Antibody side chains against a rubrerythrin domain

An arginine on one of the target's helices lies where the antibody's two chains meet, within reach of three binding loops. The target is a rubrerythrin diiron-binding domain-containing protein from unclassified Candidatus Omnitrophota, and the binder is an antibody Fv. Every structure and binding effect here is a model prediction, not an experimental finding.

Target sequence: MLDRHYKQLWETRFLKILESEKEAFLFYKYLIETNKNLLERTKAKPVLEQIMRDEASHARVACKLIRLVRRKKISEREGGNG

Starting design: VH: QVQLQESGPGLVAPSQSLSITCTVSGFFLEIHGVNWVRQPPGKGLEWLGMIKLDGDTAYNSALKSRLSISKDNSKSQVFLKMNSLHTDDTARYYCARERLSALDYWGQGTTLTVSS VL: DIVLTQSPASLSASVGETVTITCRASGNVDSVLAWYQQKQGKSPQLLVYYASNLADGVPSRFSGSGSGTQYSLKINSLQPEDFGSYYCQHNYDDPYTFGGGTKLEIK

The two are predicted to dock like this:
């Protein structure tokens, strides 16, 4: 019961993080697309594109963390089988 | 408006290969996974495989050796390839968006007939 | 692979009745289970995700429940538009799988 509770808790936390990172990606993608002319005249475009790529990378990490929580992992401790 | 649309060859001979394209709009493949599902005439749904937002893939165990899923984020396209077709592969093929560990939007599907 | 067994395979009911469809998993899917409705000639539509959460726009007469390996979809006060096929599906661990389906027909 306690292990199942912690598993559900962390799965929920990582799912919220994943959605937050998706929202951030969408924000920067929209910002870049709607301000193309201004951003082309400044050095800001490459910086915003890097931030957008970072948010996508964070979403990928969150997705991996969810998979780890869902799977039965072989424990790093001795005797963690089963 | 979230939309997915499958486009494929319709009719293919046995032993040849299938290529179906799923073109998406209203969302981005950088942050959403896509699944492929088929339905033979008069039968149930069969999961074929998926590609996640990070490009990681997984496949139906029985079909794994014949399937390949890839995507092009910039073209908003996901690709299904299936080799060594049999008449049993006759079905309607769907792509669907994965969100919250479920398939919340589906394409209309495209019919593949495998016949000599 | 986790096998999902739906019961019943087919069901006849009248408008206004309450029906329950079950989905049994051969291994724990930890509530990562969805329900879909498919009307004849149409694409499937999501009804329920995470065992008990209704998708947007789904009427409250639909409800999902269950945990572990046992799950149910309940439809209260059937309407004419509810007749069709129903599928459960898990996204817990790869490969994902669908149940065999339940065809709900007008009595």
């Amino acid at each position: 019961m306690l292990d199942r509770h912690y598993k559900q808790l962390w799965e929920t936390r990582f799912l919220k993080i994943l959605e937050s990172e998706k929202e951030a990606f969408l924000f920067y993608k929209y910002l870049i697309e709607t301000n193309k002319n201004l951003l082309e005249r400044t050095k800001a475009k490459p910086v915003l594109e890097q931030i957008m790529r970072d948010e996508a990378s964070h979403a990928r990490v969150a997705c991996k963390l969810i998979r780890l929580v869902r799977r039965k992992k072989i424990s790093e401790r001795e005797g963690g089988n089963g | 408006q979230v939309q997915l649309q499958e486009s494929g060859p319709g009719l293919v001979a046995p032993s040849q290969s299938l290529s179906i394209t799923c073109t998406v709009s209203g969302f981005f493949l950088e942050i959403h996974g896509v699944n492929w599902v088929r339905q033979p005439p008069g039968k149930g749904l069969e999961w074929l495989g998926m590609i996640k937002l990070d490009g990681d893939t997984a496949y139906n165990s029985a079909l794994k050796s014949r399937l390949s899923i890839s995507k092009d984020n910039s073209k908003s396209q996901v690709f299904l390839k299936m080799n060594s077709l049999h008449t049993d592969d006759t079905a309607r093929y769907y792509c669907a968006r994965e969100r919250l560990s479920a398939l919340d939007y589906w394409g209309q599907g495209t019919t593949l007939t495998v016949s000599s | 692979d986790i096998v999902l067994t739906q019961s019943p395979a087919s069901l006849s009911a009248s408008v206004g009745e309450t029906v329950t469809i079950t989905c049994r998993a051969s291994g724990n899917v930890d509530s990562v289970l969805a329900w879909y409705q498919q009307k004849q000639g149409k694409s499937p539509q999501l009804l329920v995700y995470y065992a008990s959460n209704l998708a947007d726009g789904v009427p409250s007469r639909f409800s999902g429940s269950g945990s572990g390996t046992q799950y149910s979809l309940k439809i209260n006060s059937l309407q004419p538009e509810d007749f069709g096929s129903y599928y459960c599906q898990h996204n817990y661990d790869d490969p994902y799988t669908f149940g065999g389906g339940t065809k709900l027909e007008i009595k």

That arginine is R70, in a helical site rich in positive charge. Binder residues carry VH or VL and are numbered sequentially along each chain; all other residues are the target's. Each mutant makes one swap in the reference, the best design so far, and is compared with it.

1. After VH E30F, does predicted binding go down? Yes, it goes down. The CDR-H1 glutamate packs against F25, and with phenylalanine the model cannot place the antibody reliably. A ring might seem a natural partner for F25, but its bulk or the missing charge may be the trouble.

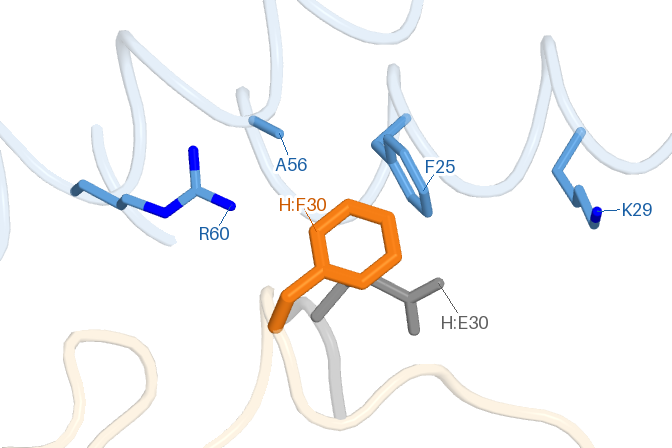
VH E30F near target F25, K29, A56 and R60, with the old side chain gray, the new one orange and target residues blue. Only one of the repeated predictions is pictured each time, with dashes for its possible hydrogen bonds; the text counts only contacts that most of the models share.

2. Is binding lost with VH S101R? Yes, predicted binding declines. The CDR-H3 serine hydrogen-bonds to R70, while the mutant has no dependable docked structure. A long, positive side chain probably crowds and repels the arginine that a small hydroxyl suits.

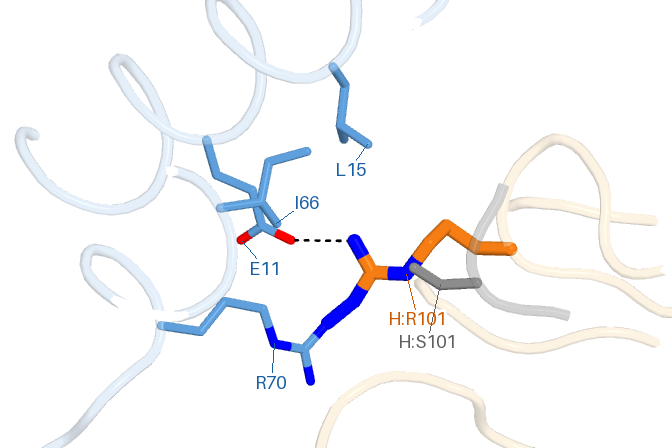
VH S101R with target E11, L15, I66 and R70.

3. Does VH F28L compromise binding? Yes, in the model it does. This CDR-H1 ring rests on F25, L26 and K29, and with leucine the binding mode becomes uncertain. Being hydrophobic seems insufficient; the patch may need a broad aromatic face.

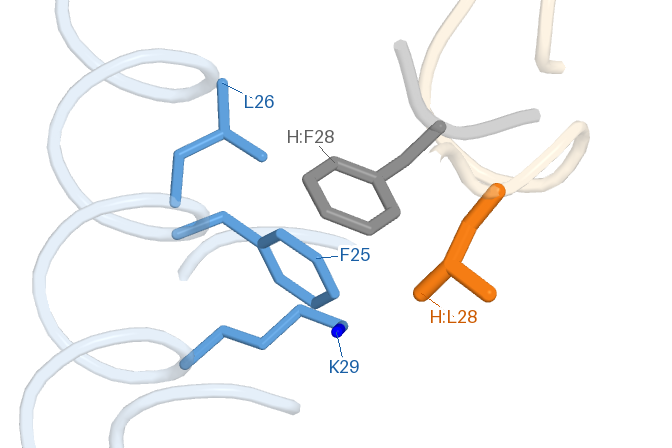
VH F28L with target F25, L26 and K29.

4. What is the call on VL V32D: keep, cut or indifferent? Cut; predicted binding worsens. The CDR-L1 valine lies against R70. Aspartate could in principle pair with that arginine, but no convincing complex emerges, perhaps because a snug nonpolar contact gives way to a charge near E11.

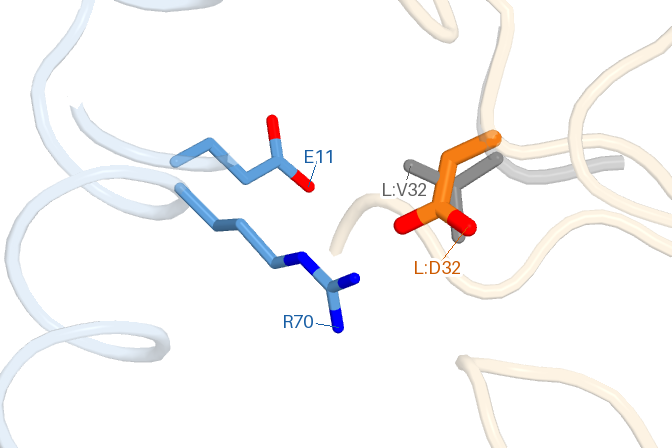
VL V32D with target E11 and R70.

5. Is the VL D94E mutant a weaker or stronger partner? Weaker, the model suggests. The CDR-L3 aspartate forms a salt bridge with R71, and the glutamate version cannot be placed with confidence. Since the charge is unchanged, side-chain length or loop shape probably matters.

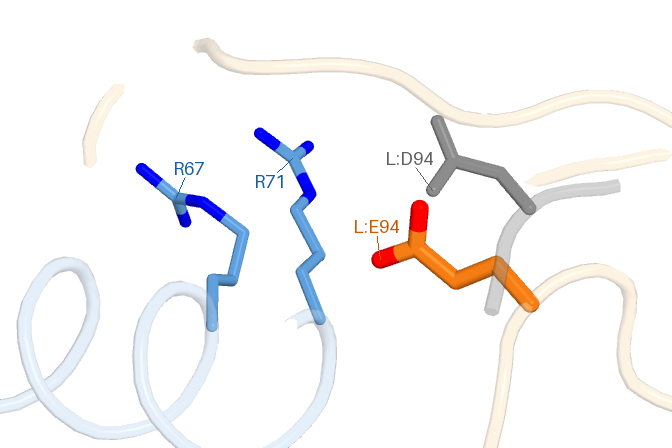
VL D94E with target R67 and R71.

6. True or false: VL Y50H costs the antibody some binding. True, as predicted here. The CDR-L2 tyrosine only grazes L15 and R70, yet histidine leaves the docking in doubt. Such faint contacts do not explain the loss.

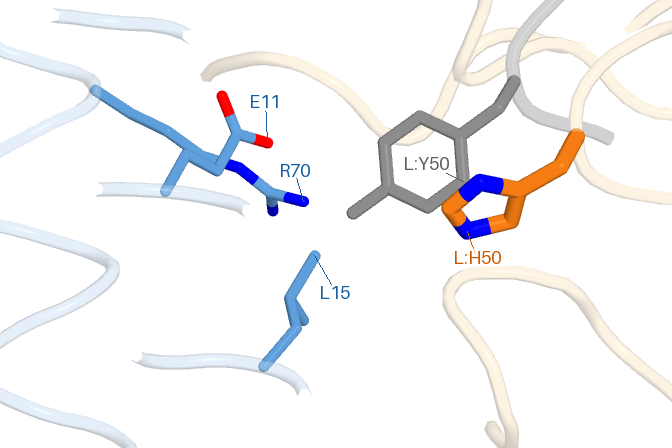
VL Y50H with target E11, L15 and R70.

7. Does binding drop after VL Y50L? No, the prediction stays about level, and the reference stands. Leucine makes no lasting target contact; elsewhere, VH I31 gains A56 and VH E30 leaves F25. The tyrosine ring thus seems dispensable, and the previous loss may be peculiar to histidine.

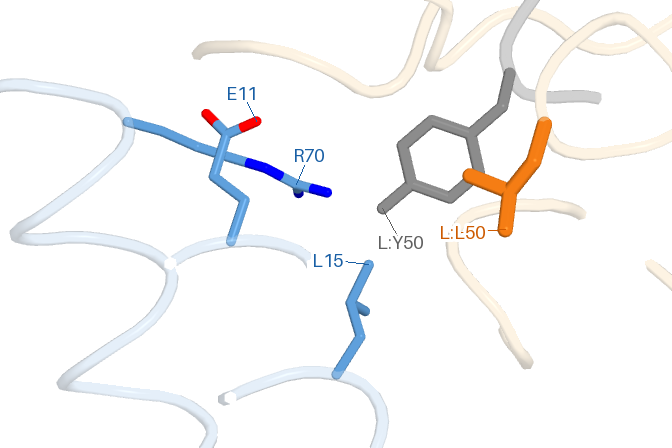
VL Y50L with target E11, L15 and R70.

8. Is binding lost with VH R99N? No, the model predicts a gain, and this mutant becomes the reference. The CDR-H3 arginine only brushes E19, whereas asparagine hydrogen-bonds to K22; VL D93 also settles against R71. A short, neutral amide plausibly suits the lysine better than another positive charge does.

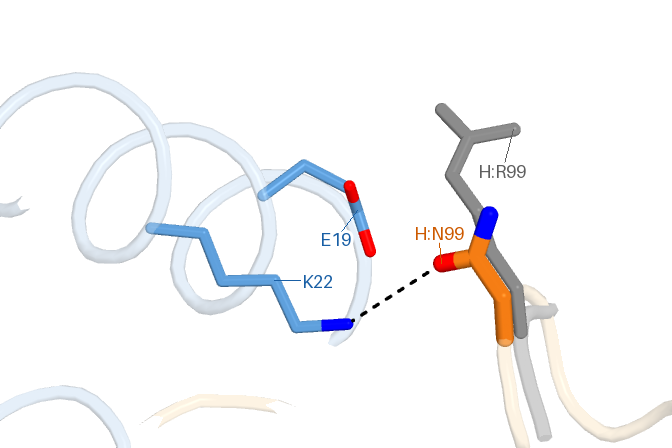
VH R99N with target E19 and K22.

9. Does VL D93T compromise binding? It doesn't; it strengthens predicted binding and is carried forward. The CDR-L3 aspartate's packing and salt bridge with R71 give way to threonine packing on R70. VL D30 trades its K7 salt bridge for a hydrogen bond to Q8, and VH D56 packs against R67, while VL Y50 leaves L15 and VL Y92 loses its bond to the R70 backbone. With VL D94 already pairing with R71, a second acid may be worth less than the new packing.

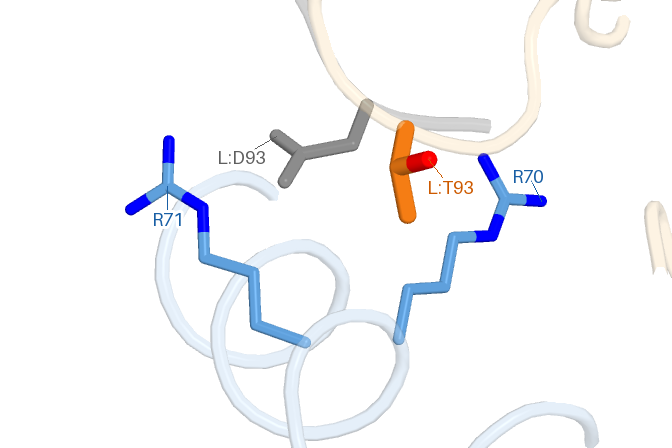
VL D93T with target R70 and R71.

10. Keep, cut or indifferent on VH K52H? Keep; predicted binding improves greatly, giving a new reference. The CDR-H2 lysine touches C63 and R67, holding its positive charge close to the arginine's. Histidine, usually neutral, packs on R67 and hydrogen-bonds to it, so repulsion probably gives way to attraction. Elsewhere, VH L100 meets E19, the VH N99 bond to K22 shows up again, and VH D56 stops packing on R67.

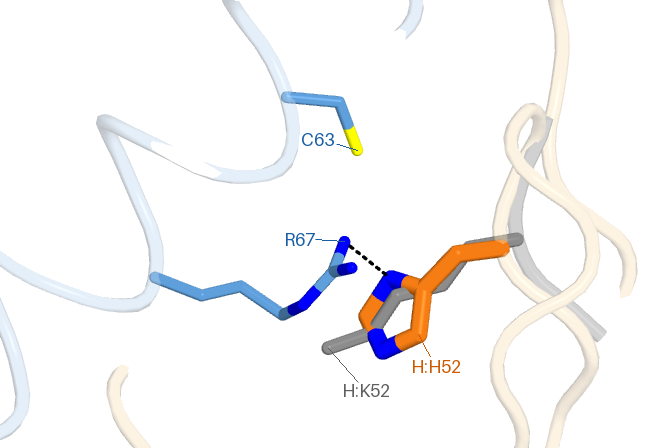
VH K52H with target C63 and R67.

11. Does VL Y92S make a weaker or stronger partner? Apparently neither, in the model, so it is not adopted. The CDR-L3 tyrosine bonds to K7 and packs on R70, which serine hardly reaches. The VL D94 bridge to R71 also goes, but new contacts may compensate: VL D30 pairs with K7, VL Y50 bonds to E11, and VL N28 meets R4.

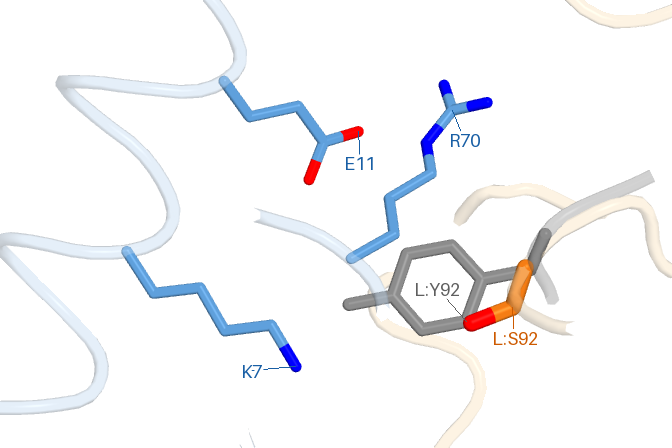
VL Y92S with target K7, E11 and R70.

12. True or false: VH L53I sacrifices some binding. False; predicted binding is retained, and the reference is unchanged. Both CDR-H2 side chains sit against A59, R60 and C63, and VH H52 adds a contact with C63. This patch seems to accept either branching pattern.

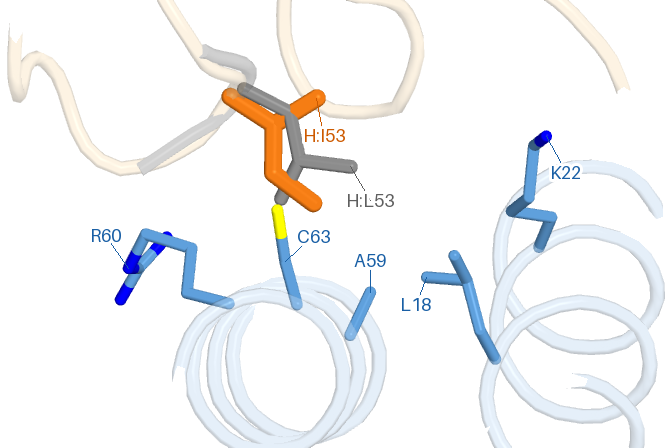
VH L53I with target L18, K22, A59, R60 and C63.

13. After VL N28W, does binding go down? No, it is predicted to stay about level, and asparagine remains. That CDR-L1 residue just skims R4, while tryptophan packs on R4 and I74. Added contact at the rim of the site apparently brings little.

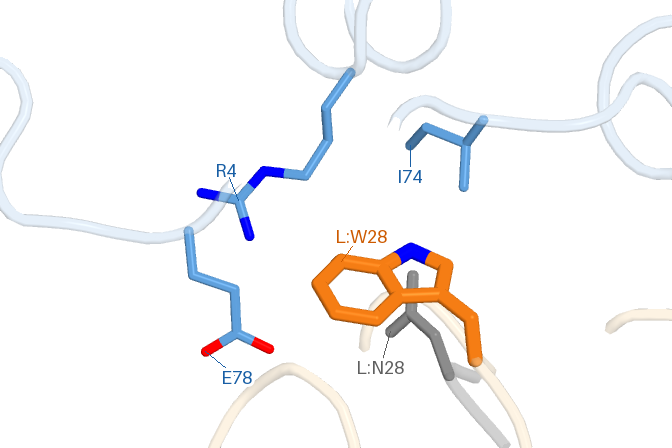
VL N28W with target R4, I74 and E78.

14. Is binding lost with VL N28R? No, computed binding is preserved, though not improved enough to change the reference. Arginine reaches R4 and G82, bringing like charges together at R4, and VH H52 again touches C63. As with tryptophan, this edge position seems permissive, perhaps because it is exposed to water.

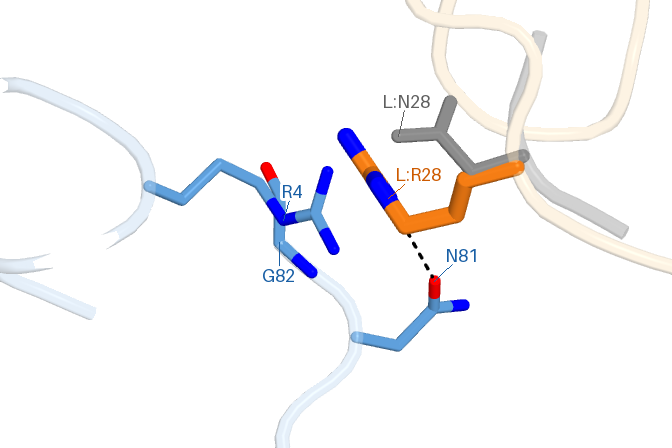
VL N28R with target R4, N81 and G82.

15. Does VL V32L compromise binding? Yes, predicted binding suffers. Leucine packs on R70 as valine does, but two hydrogen bonds disappear: VL N91's backbone to R70, and VH N99 to K22. Taken with the aspartate result, this suggests a position that needs a side chain both compact and nonpolar.

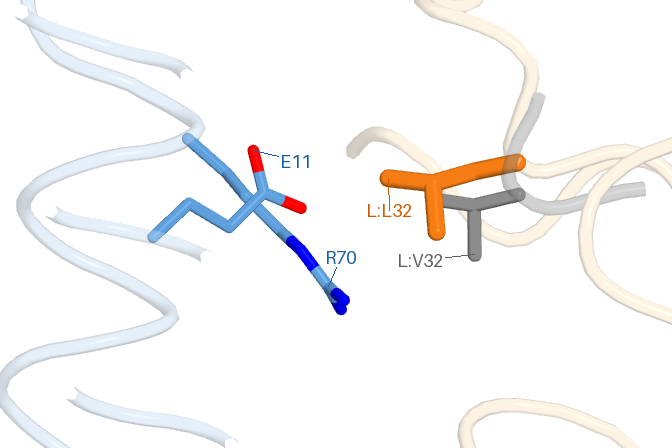
VL V32L with target E11 and R70.

16. What is the call on VL D30N: keep, cut or indifferent? Indifferent; predicted binding is about flat, so aspartate stays. The CDR-L1 acid bonds to Q8 but sits near the like-charged E11, whereas asparagine hydrogen-bonds to both. That benefit may be offset by the lost bonds from VH N99 to K22 and VL Y92 to K7.

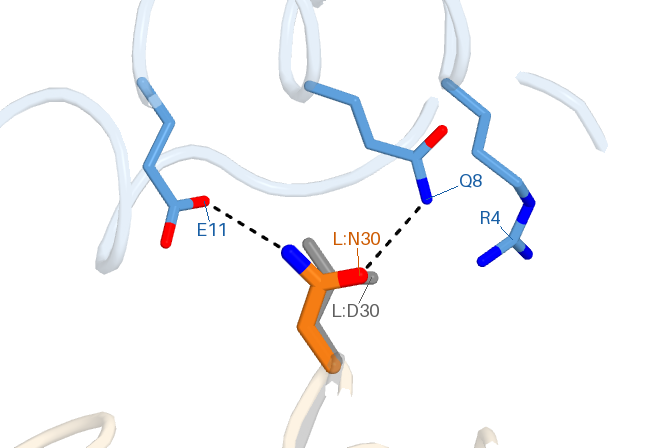
VL D30N with target R4, Q8 and E11.

17. Is the VL Y92N mutant a weaker or stronger partner? Neither, it appears from the model, and tyrosine stays. Like serine, asparagine gives up the K7 bond and most of the R70 packing. Once more VL D30 pairs with K7 and VL Y50 bonds to E11, suggesting that neighbours can cover for the ring.

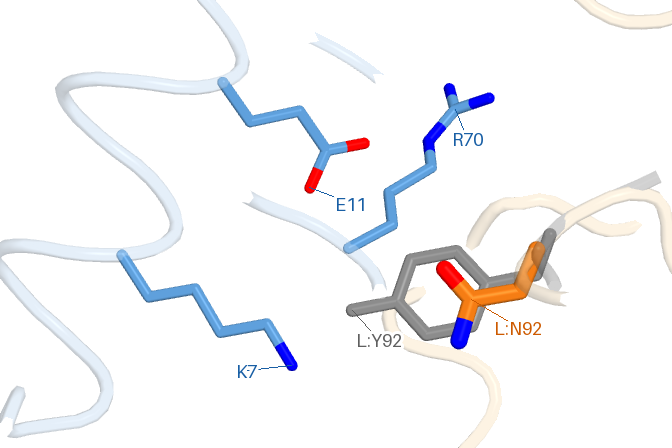
VL Y92N with target K7, E11 and R70.

18. True or false: VH E30K costs the antibody some binding. True; predicted binding falls. Glutamate's packing on F25 is replaced by a glancing lysine contact with A56. Both replacements tried here remove the acid, so negative charge may help beside this basic surface, although no salt bridge is seen.

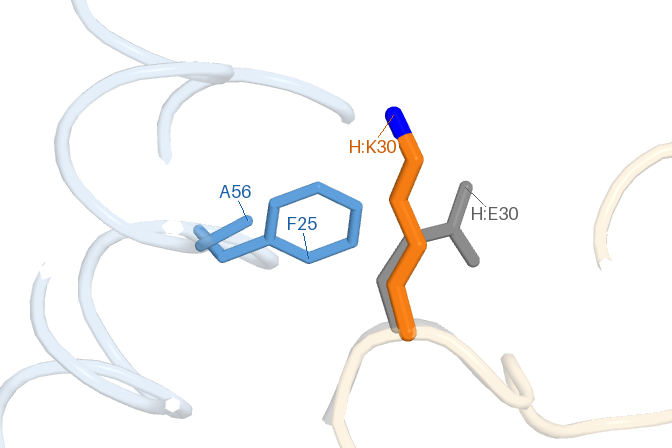
VH E30K with target F25 and A56.

The best design overall carries VH R99N, VL D93T and VH K52H. It is predicted to bind far better than the start, with a confidently modelled interface.

Final design: VH: QVQLQESGPGLVAPSQSLSITCTVSGFFLEIHGVNWVRQPPGKGLEWLGMIHLDGDTAYNSALKSRLSISKDNSKSQVFLKMNSLHTDDTARYYCARENLSALDYWGQGTTLTVSS VL: DIVLTQSPASLSASVGETVTITCRASGNVDSVLAWYQQKQGKSPQLLVYYASNLADGVPSRFSGSGSGTQYSLKINSLQPEDFGSYYCQHNYTDPYTFGGGTKLEIK

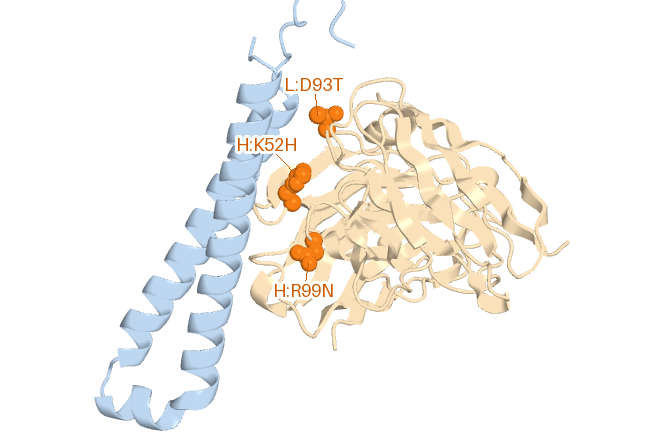
The whole final complex, with the target pale blue, the binder pale orange and the side chains that differ from the start as orange spheres.

The predictions favor meeting this target's positive residues with neutral hydrogen-bonding groups and well-placed acids. R67 wants histidine at VH 52, alongside the salt bridges from VH D54 and VH D56. K22 suits asparagine at VH 99, and R71 the short acid at VL 94. Around R70, the model prefers compact side chains: serine at VH 101, valine at VL 32 and threonine at VL 93.

The F25 and L26 patch favors the aromatic VH F28, supported by VH I31 and the glutamate at VH 30. The patch at A59 and C63 takes leucine or isoleucine at VH 53. VL 28, 30 and 92 tolerate the swaps tried without a clear gain. The predictions argue against positive charge at VH 30, 52, 99 or 101, a ring at VH 30, extra length at VL 32 or 94, an acid at VL 32, and histidine at VL 50.